Mutating a nanobody against a fungal stress-response A/B barrel protein

The target, a stress-response A/B barrel domain-containing protein from Sordariomycetes: MATRIHRVTLFKIPKPEDQTKLIEQYKVLLATNSKDGKPYILSLTAGIAEQDQRSQGFTVVSKTEFASIDDMRYFDDECKAHQDVKAFVSKSLTVEGVMTVYFTPGVSGGASP

The starting nanobody: QVQLVESGGGSVQAGGSLRLSCVASGDISGDFVMGWFRQAPGKEREGVAALTRDGDGTYYADSVKGRFTVSLDNAKNTVYLQMNSLKPEDTALYYCAAFKVSNRYTPPPGSLTYWGQGTQVTVSA

Folding the sequences together gives this model.
């Protein structure tokens, strides 16, 4: 089983209406992402953070998974659907901070539901 | 399951207009991204336009911006594509698509996308 690249972005977006708009953009990204004519994002989860003192002003999170570093670099630099999300964020939302990390899992597992 | 039925395709001269419709039925109570894809002979299928049910999320391919408008009538579960200023390059088989958005703990494998049969649009010079 090939190890996926995991990518997490956290946004400091103070306005609730902006948070909802970003989630709507992630729905479109999930539906329209394409590399060589087919979807390549293996998993996308995005959500609005629940209130928590530990959140440090971060209000929206997205997590994506890719088959390879090359697919993640395509996501970062070339994917039209993702470029549309980034353009929307920069032009239309009030964003006070962004943090992105990516990783290959050091541990993976969990209980069956 | 979701069924999608397209209509409104046909032949038109360049500069003309067409309006495509797609009626969704079946298990359509959930959240979806609705829209249109197209495939010309010898080309990869490409996304044309899409929107979320509340209309806040939209997508348009660069080649159609300003000419095509996607819209959704939630009461009729019908997605529309208004195509204006048509060019020969718009000739393709157009597919309606509905992509199911899920927040379930165990989502279906991959994204669930439902497709119509396609409707042909032919634009002559």
């Amino acid at each position: 089983m090939a190890t996926r690249i995991h990518r997490v972005t956290l946004f400091k977006i103070p306005k609730p209406e902006d948070q909802t708009k970003l989630i709507e953009q992630y729905k479109v990204l999930l539906a329209t992402n394409s590399k060589d004519g087919k979807p390549y994002i293996l998993s996308l989860t995005a959500g609005i953070a629940e209130q928590d003192q530990r959140s440090q002003g971060f209000t929206v999170v997205s997590k994506t998974e890719f088959a390879s570093i090359d697919d993640m670099r395509y996501f970062d630099d070339e994917c039209k659907a993702h470029q549309d999300v980034k353009a929307f964020v920069s032009k239309s939302l009030t964003v006070e901070g962004v943090m992105t990390v990516y990783f290959t899992p050091g541990v993976s597992g969990g209980a069956s539901p | 399951q979701v069924q999608l039925v397209e209509s409104g395709g046909g032949s038109v001269q360049a500069g003309g207009s067409l309006r495509l419709s797609c009626v969704a039925s079946g298990d359509i109570s959930g959240d979806f991204v609705m829209g249109w894809f197209r495939q010309a002979p010898g080309k990869e299928r490409e996304g044309v336009a899409a929107l979320t049910r509340d209309g806040d999320g939209t997508y348009y391919a660069d080649s159609v911006k300003g000419r095509f408008t996607v819209s959704l009538d939630n009461a009729k579960n019908t997605v529309y594509l208004q195509m204006n200023s048509l060019k020969p390059e718009d000739t393709a088989l157009y597919y309606c698509a509905a992509f199911k958005v899920s927040n379930r703990y165990t989502p279906p494998p991959g994204s669930l996308t439902y497709w119509g049969q396609g409707t042909q649009v032919t634009v002559s010079a």

The site was a mostly helical surface, where the target's Val28, Leu30, Ala31 and Thr32 lay among the charged Glu24, Lys27 and Lys80, with Gly37 in an adjoining loop. The nanobody met it with its three binding loops, CDR1 to CDR3, and part of its framework. Structures and binding outcomes alike were computed, and nothing was measured. Residues are numbered sequentially along each chain, not by an antibody scheme. Each round mutated the best nanobody so far, the incumbent, and was compared with it.

1. The first round made Gly57→Ala in CDR2, where glycine only grazed the target's Glu24, Gln25 and Val28. The predicted effect was positive, and the variant became the incumbent. Alanine packed against Glu24 and Gln25, while the nanobody's Tyr59 and Asp62 gained packing against the target's Lys80. The added methyl group probably filled a small gap, and may also have steadied the loop.

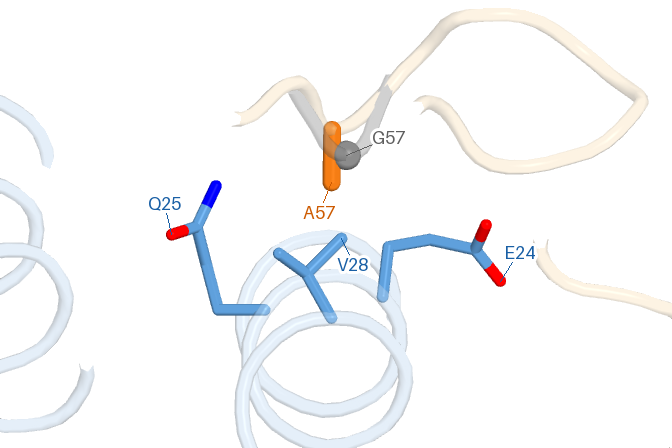
Gly57→Ala beside Glu24, Gln25 and Val28, with the old side chain gray, the new one orange and target residues blue. Dashes in these pictures mark polar contacts in a single prediction; the text goes by what most predictions agree on, which may be fewer bonds.

2. Val33→Ile lengthened a CDR1 side chain that rested on the target's Lys27 and Ala31. Predicted affinity was much lower, and no reliable binding arrangement emerged. Both residues are hydrophobic and β-branched, which suggests that there was simply no room for another carbon.

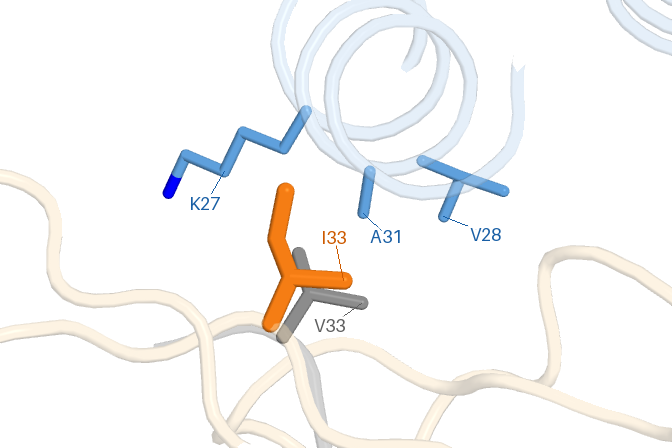
Val33→Ile with the target's Lys27, Val28 and Ala31.

3. Tyr59→Glu in CDR2 was paired with Phe99→Leu in CDR3. The tyrosine lay against the target's Val28, Thr32 and Lys80, and the phenylalanine against Leu30 and Ala31. The predicted effect was strongly negative, leaving the complex uncertain. Both mutations removed aromatic rings, and glutamate may have put a charge against nonpolar surface, but their contributions could not be separated.

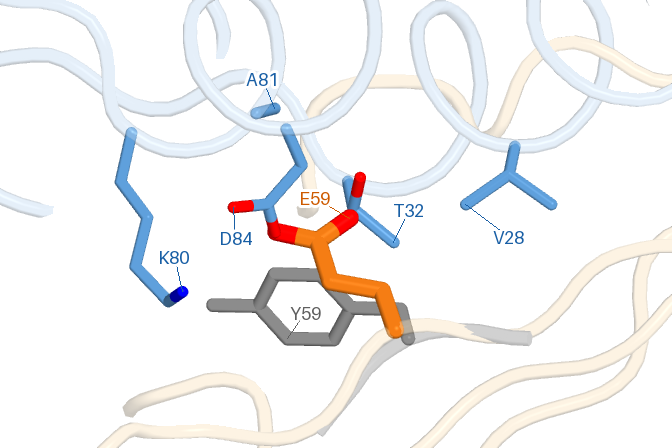
Tyr59→Glu with the target's Val28, Thr32 and Lys80.

4. Ala50→Ser and Tyr59→His came together in CDR2. Ala50 only brushed the target's Thr32, whereas Tyr59 covered Val28, Thr32 and Lys80. Predicted affinity was far lower, and the nanobody could not be placed with confidence. Histidine's smaller, more polar ring may have covered the patch poorly, though the new serine hydroxyl could also have been responsible.

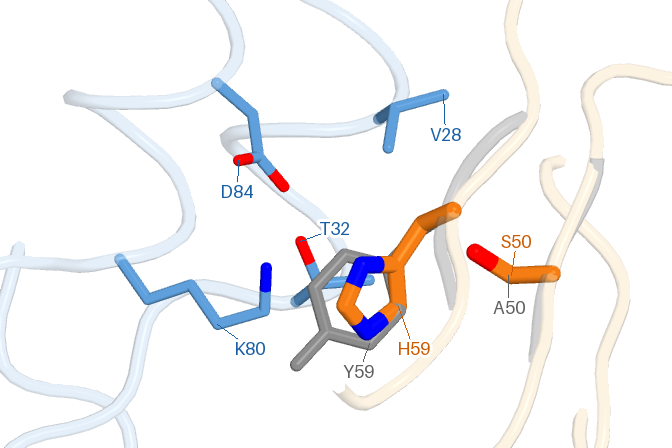
Ala50→Ser and Tyr59→His near the target's Val28, Thr32 and Lys80.

5. Ala57→Gln put a longer, polar side chain where alanine met the target's Glu24 and Gln25. The predicted effect was sharply negative, with no dependable model of the complex. Glutamine can form hydrogen bonds, but a space suited to a methyl group was probably too small for it.

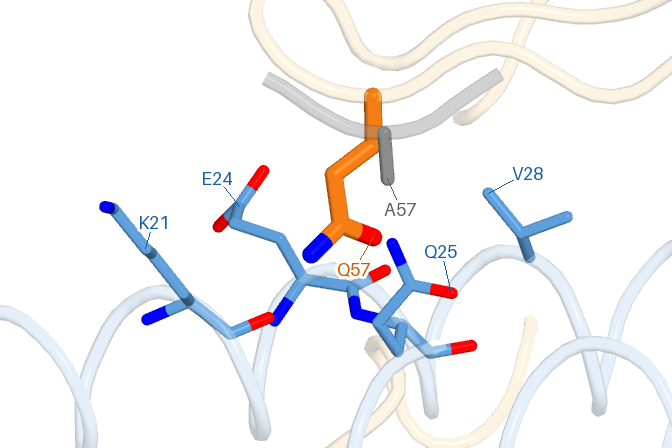
Ala57→Gln with the target's Glu24, Gln25 and Val28.

6. This round combined Asp31→Pro in CDR1 with Thr58→Tyr in CDR2. Asp31 formed a salt bridge with the target's Lys27, while Thr58 hardly reached Val28. The pair gave much lower predicted affinity and no settled orientation. Losing the salt bridge was a plausible cause, but so were proline's constraint on the backbone and tyrosine's bulk.

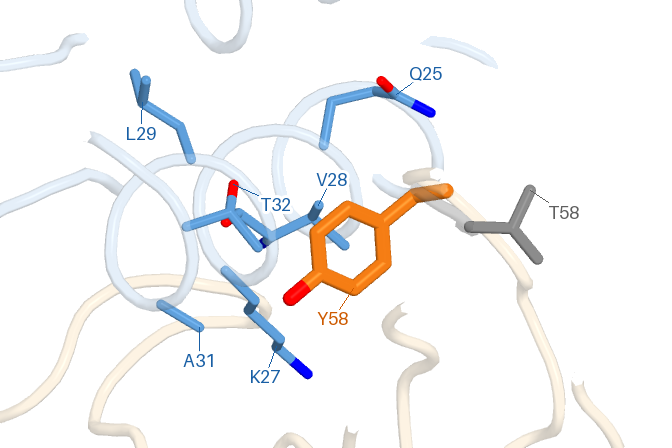
Thr58→Tyr near the target's Gln25, Val28 and Thr32.

7. Phe99→Ile and Lys100→Arg altered neighbors in CDR3. Phe99 packed against the target's Leu30 and Ala31, and Lys100 had no lasting contact with the target. Predicted affinity was higher, and both mutations entered the incumbent. Ile99 retained Ala31, the nanobody's Val101 now reached Leu30, and its framework Glu44 gained packing against the target's Asp36. Arg100 remained out of contact. A more compact residue at 99 may have let the loop settle differently, although neither mutation was tested alone.

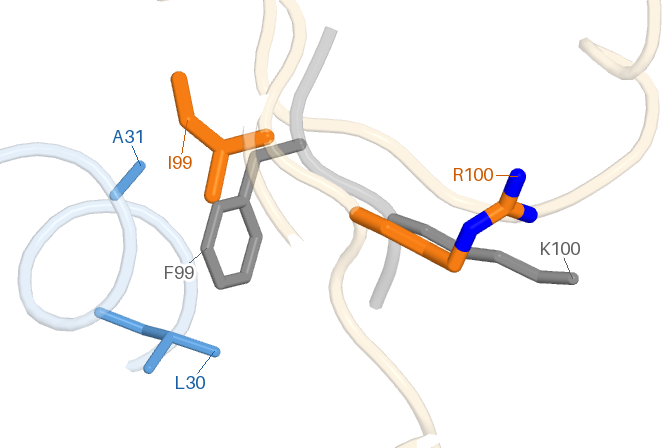
Phe99→Ile and Lys100→Arg with the target's Leu30 and Ala31.

8. Ala57→Tyr introduced an aromatic ring at alanine's contact with the target's Glu24 and Gln25. The predicted effect was heavily negative, and no convincing complex formed. As with glutamine, crowding against the helix was the likely reason.

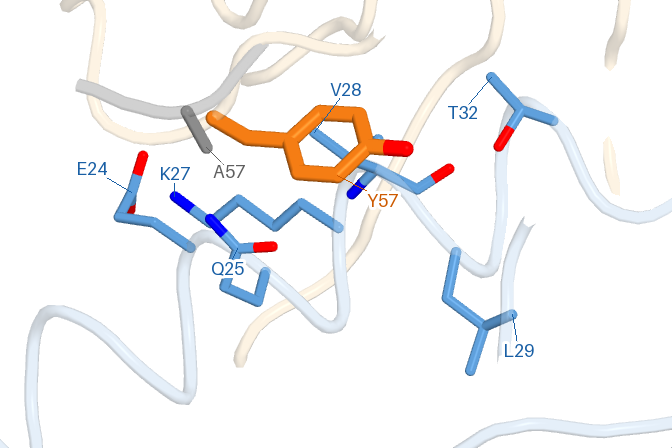
Ala57→Tyr with the target's Glu24, Gln25 and Val28.

9. Ile99→Met replaced the CDR3 side chain that lay on the target's Ala31. Predicted affinity was far lower, and the binding arrangement became uncertain. The bulkier phenylalanine had been tolerated earlier, so size alone was an unlikely explanation. Methionine's flexible, unbranched chain may have supported the loop less firmly.

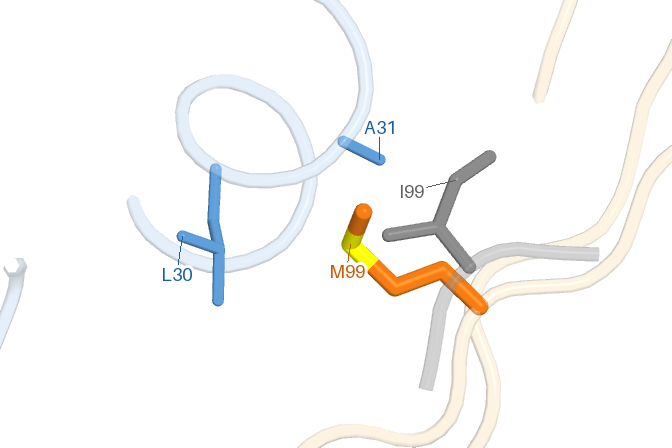
Ile99→Met beside the target's Leu30 and Ala31.

10. Ala57→Thr was a modest enlargement of the residue packed against the target's Glu24 and Gln25. The predicted effect was large and negative, with no reliable placement of the nanobody. Even a short, branched side chain apparently exceeded the space available.

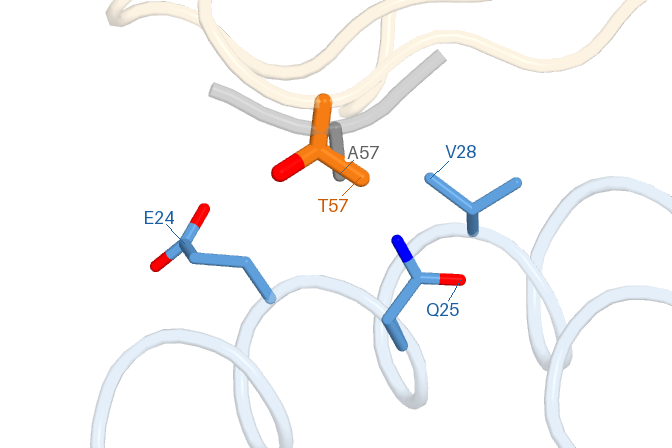
Ala57→Thr beside the target's Glu24, Gln25 and Val28.

11. Ala57→Trp brought the largest side chain to the same contact with Glu24 and Gln25. The variant had much lower predicted affinity and no credible complex. This fitted a size limit at position 57, where only glycine and alanine had been accommodated.

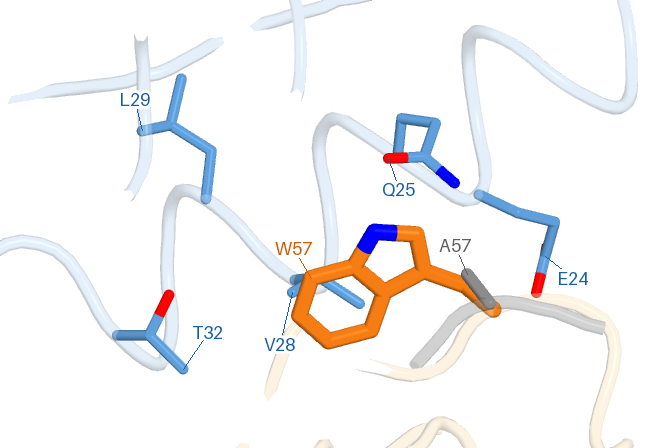
Ala57→Trp with the target's Glu24, Gln25 and Val28.

12. Tyr59→Met exchanged the ring lying on the target's Val28, Thr32 and Lys80 for a flexible, nonpolar chain. The predicted effect was negative. Methionine kept only Thr32, and the nanobody's Tyr60 lost a backbone hydrogen bond to Lys80, although its Asp56 gained packing against Glu24. A slender chain seemed able to replace only part of the ring's broad surface.

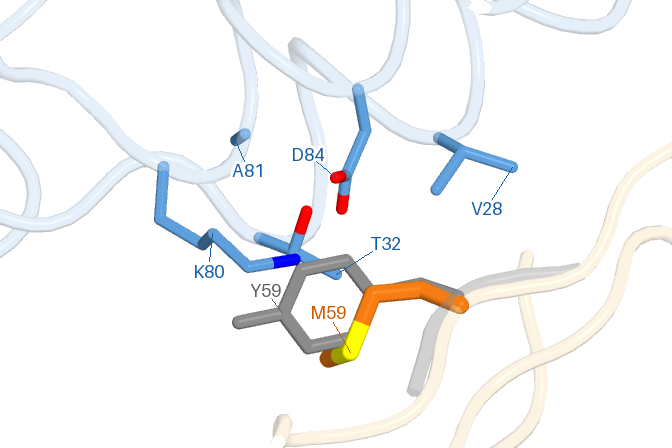
Tyr59→Met with the target's Val28, Thr32 and Lys80.

13. Tyr59→Gly removed the side chain spanning Val28, Thr32 and Lys80 altogether. Predicted affinity was far lower, and the complex was left unresolved. Glycine offered almost no packing surface and may have loosened the backbone. Together with the methionine result, this pointed to tyrosine as an anchor.

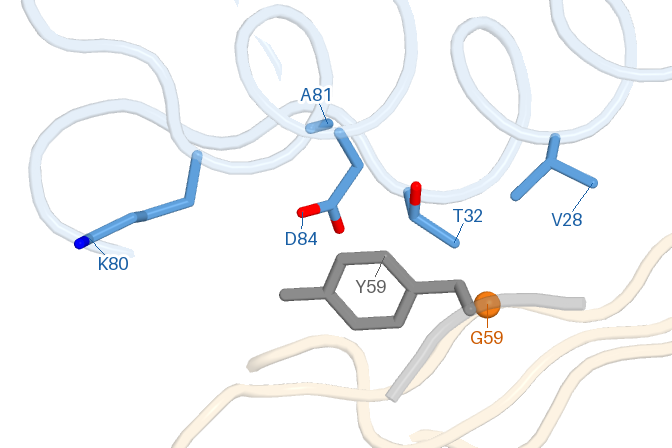
Tyr59→Gly with the target's Val28, Thr32 and Lys80.

14. Thr52→Gly changed a CDR2 residue that hydrogen-bonded to the target's Glu24 and packed against Glu24 and Lys27. The predicted effect was strongly negative, and no trustworthy arrangement remained. Glycine lacks both threonine's hydroxyl and its packing surface, and either loss, or the added flexibility, could have mattered.

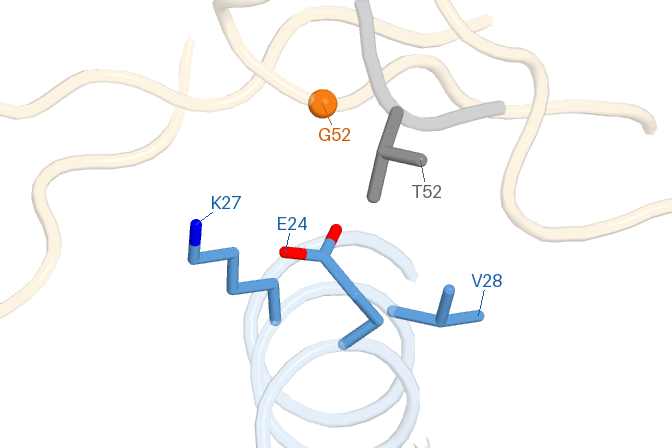
Thr52→Gly with the target's Glu24, Lys27 and Val28.

15. Thr58→Arg placed a long, positive side chain at a CDR2 position that only skimmed the target's Val28. Predicted affinity was lower. Arginine made the same marginal contact, and the nanobody's Glu44 lost its packing against the target's Asp36. These contacts offered no clear explanation.

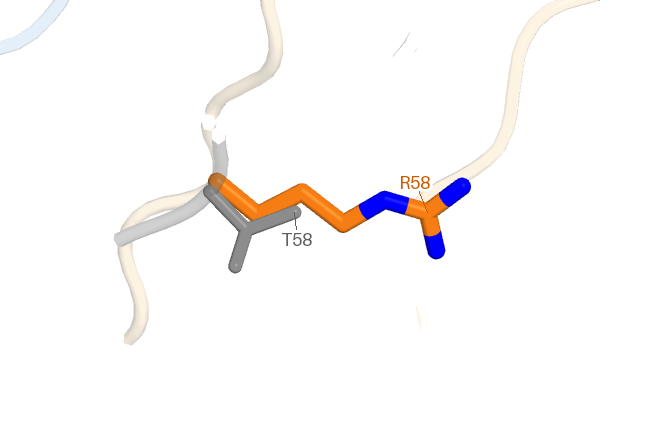
Thr58→Arg, with no target residue close enough to be drawn.

16. Asp54→Ser changed a CDR2 residue whose negative charge sat close to that of the target's Glu24. The predicted effect was positive, and serine was carried forward. Ser54 formed a hydrogen bond to Glu24, so the gain probably came from replacing repulsion with a small, neutral donor. Glu44 again lost its packing against Asp36, suggesting that this contact was not decisive.

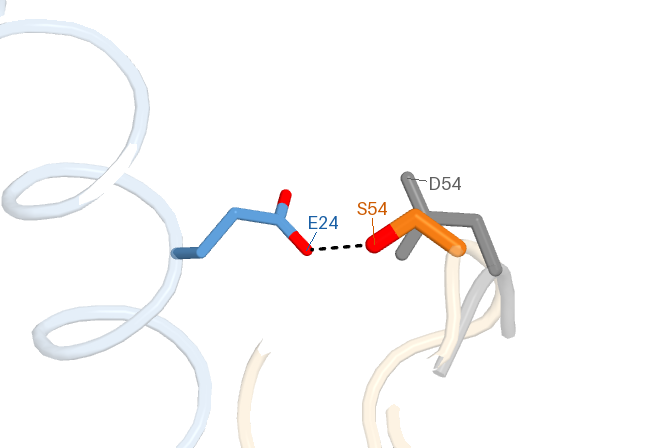
Asp54→Ser beside the target's Glu24.

17. Asn103→Pro and Tyr105→Glu were made together in CDR3. Neither old residue touched the target consistently in the incumbent, although Tyr105 had packed against the target's Pro113 in the starting design. Predicted affinity was higher, and both mutations were kept. Neither new residue made a lasting contact, so the interface did not explain the gain. Proline may have stiffened the loop, or glutamate helped through overall charge.

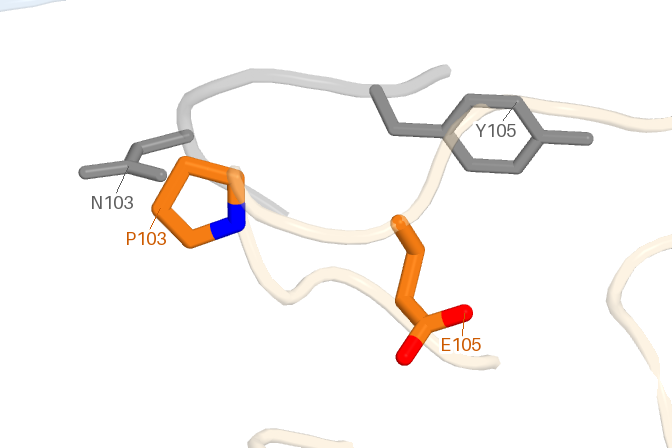
Asn103→Pro and Tyr105→Glu, with no target residue close enough to be drawn.

The best design overall was the incumbent after round 17: QVQLVESGGGSVQAGGSLRLSCVASGDISGDFVMGWFRQAPGKEREGVAALTRSGDATYYADSVKGRFTVSLDNAKNTVYLQMNSLKPEDTALYYCAAIRVSPRETPPPGSLTYWGQGTQVTVSA

It carried Asp54→Ser, Gly57→Ala, Phe99→Ile, Lys100→Arg, Asn103→Pro and Tyr105→Glu. Its predicted affinity was much higher than that of the starting nanobody, and its interface was modelled with confidence.

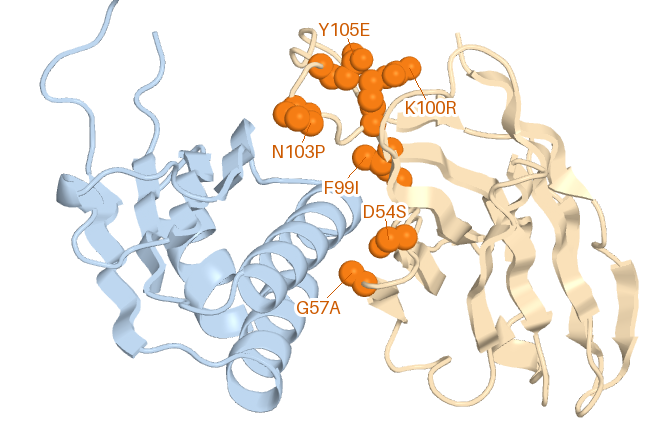
The final complex, with the target pale blue, the nanobody pale orange and side chains differing from the start as orange spheres.

Against this target, the predictions favored a close-fitting CDR2. They favored small hydroxyl-bearing residues, Thr52 and Ser54, as partners for the target's Glu24, and alanine at 57 against Glu24 and Gln25. Tyrosine was preferred at 59, where it finally rested on Thr32 and Lys80. Compact, branched hydrophobic residues, Val33, Ile99 and Val101, covered the target's Lys27, Leu30 and Ala31. Around this core, the nanobody's Asp31 and Asp62 formed salt bridges with Lys27 and Lys80, Tyr60's backbone hydrogen-bonded to Lys80, and Glu44 to the backbone of Gly37, though none of these was tested alone.

The predictions disfavored anything larger than alanine at 57, isoleucine at 33, methionine at 99, arginine at 58, and removal of the threonine at 52 or the tyrosine at 59. They also disfavored a negative charge at 54, beside the target's Glu24. The nanobody's Asp56 ended near that same glutamate, but was never mutated. Overall, they favored small, well-matched side chains around one aromatic anchor over added bulk against the helix.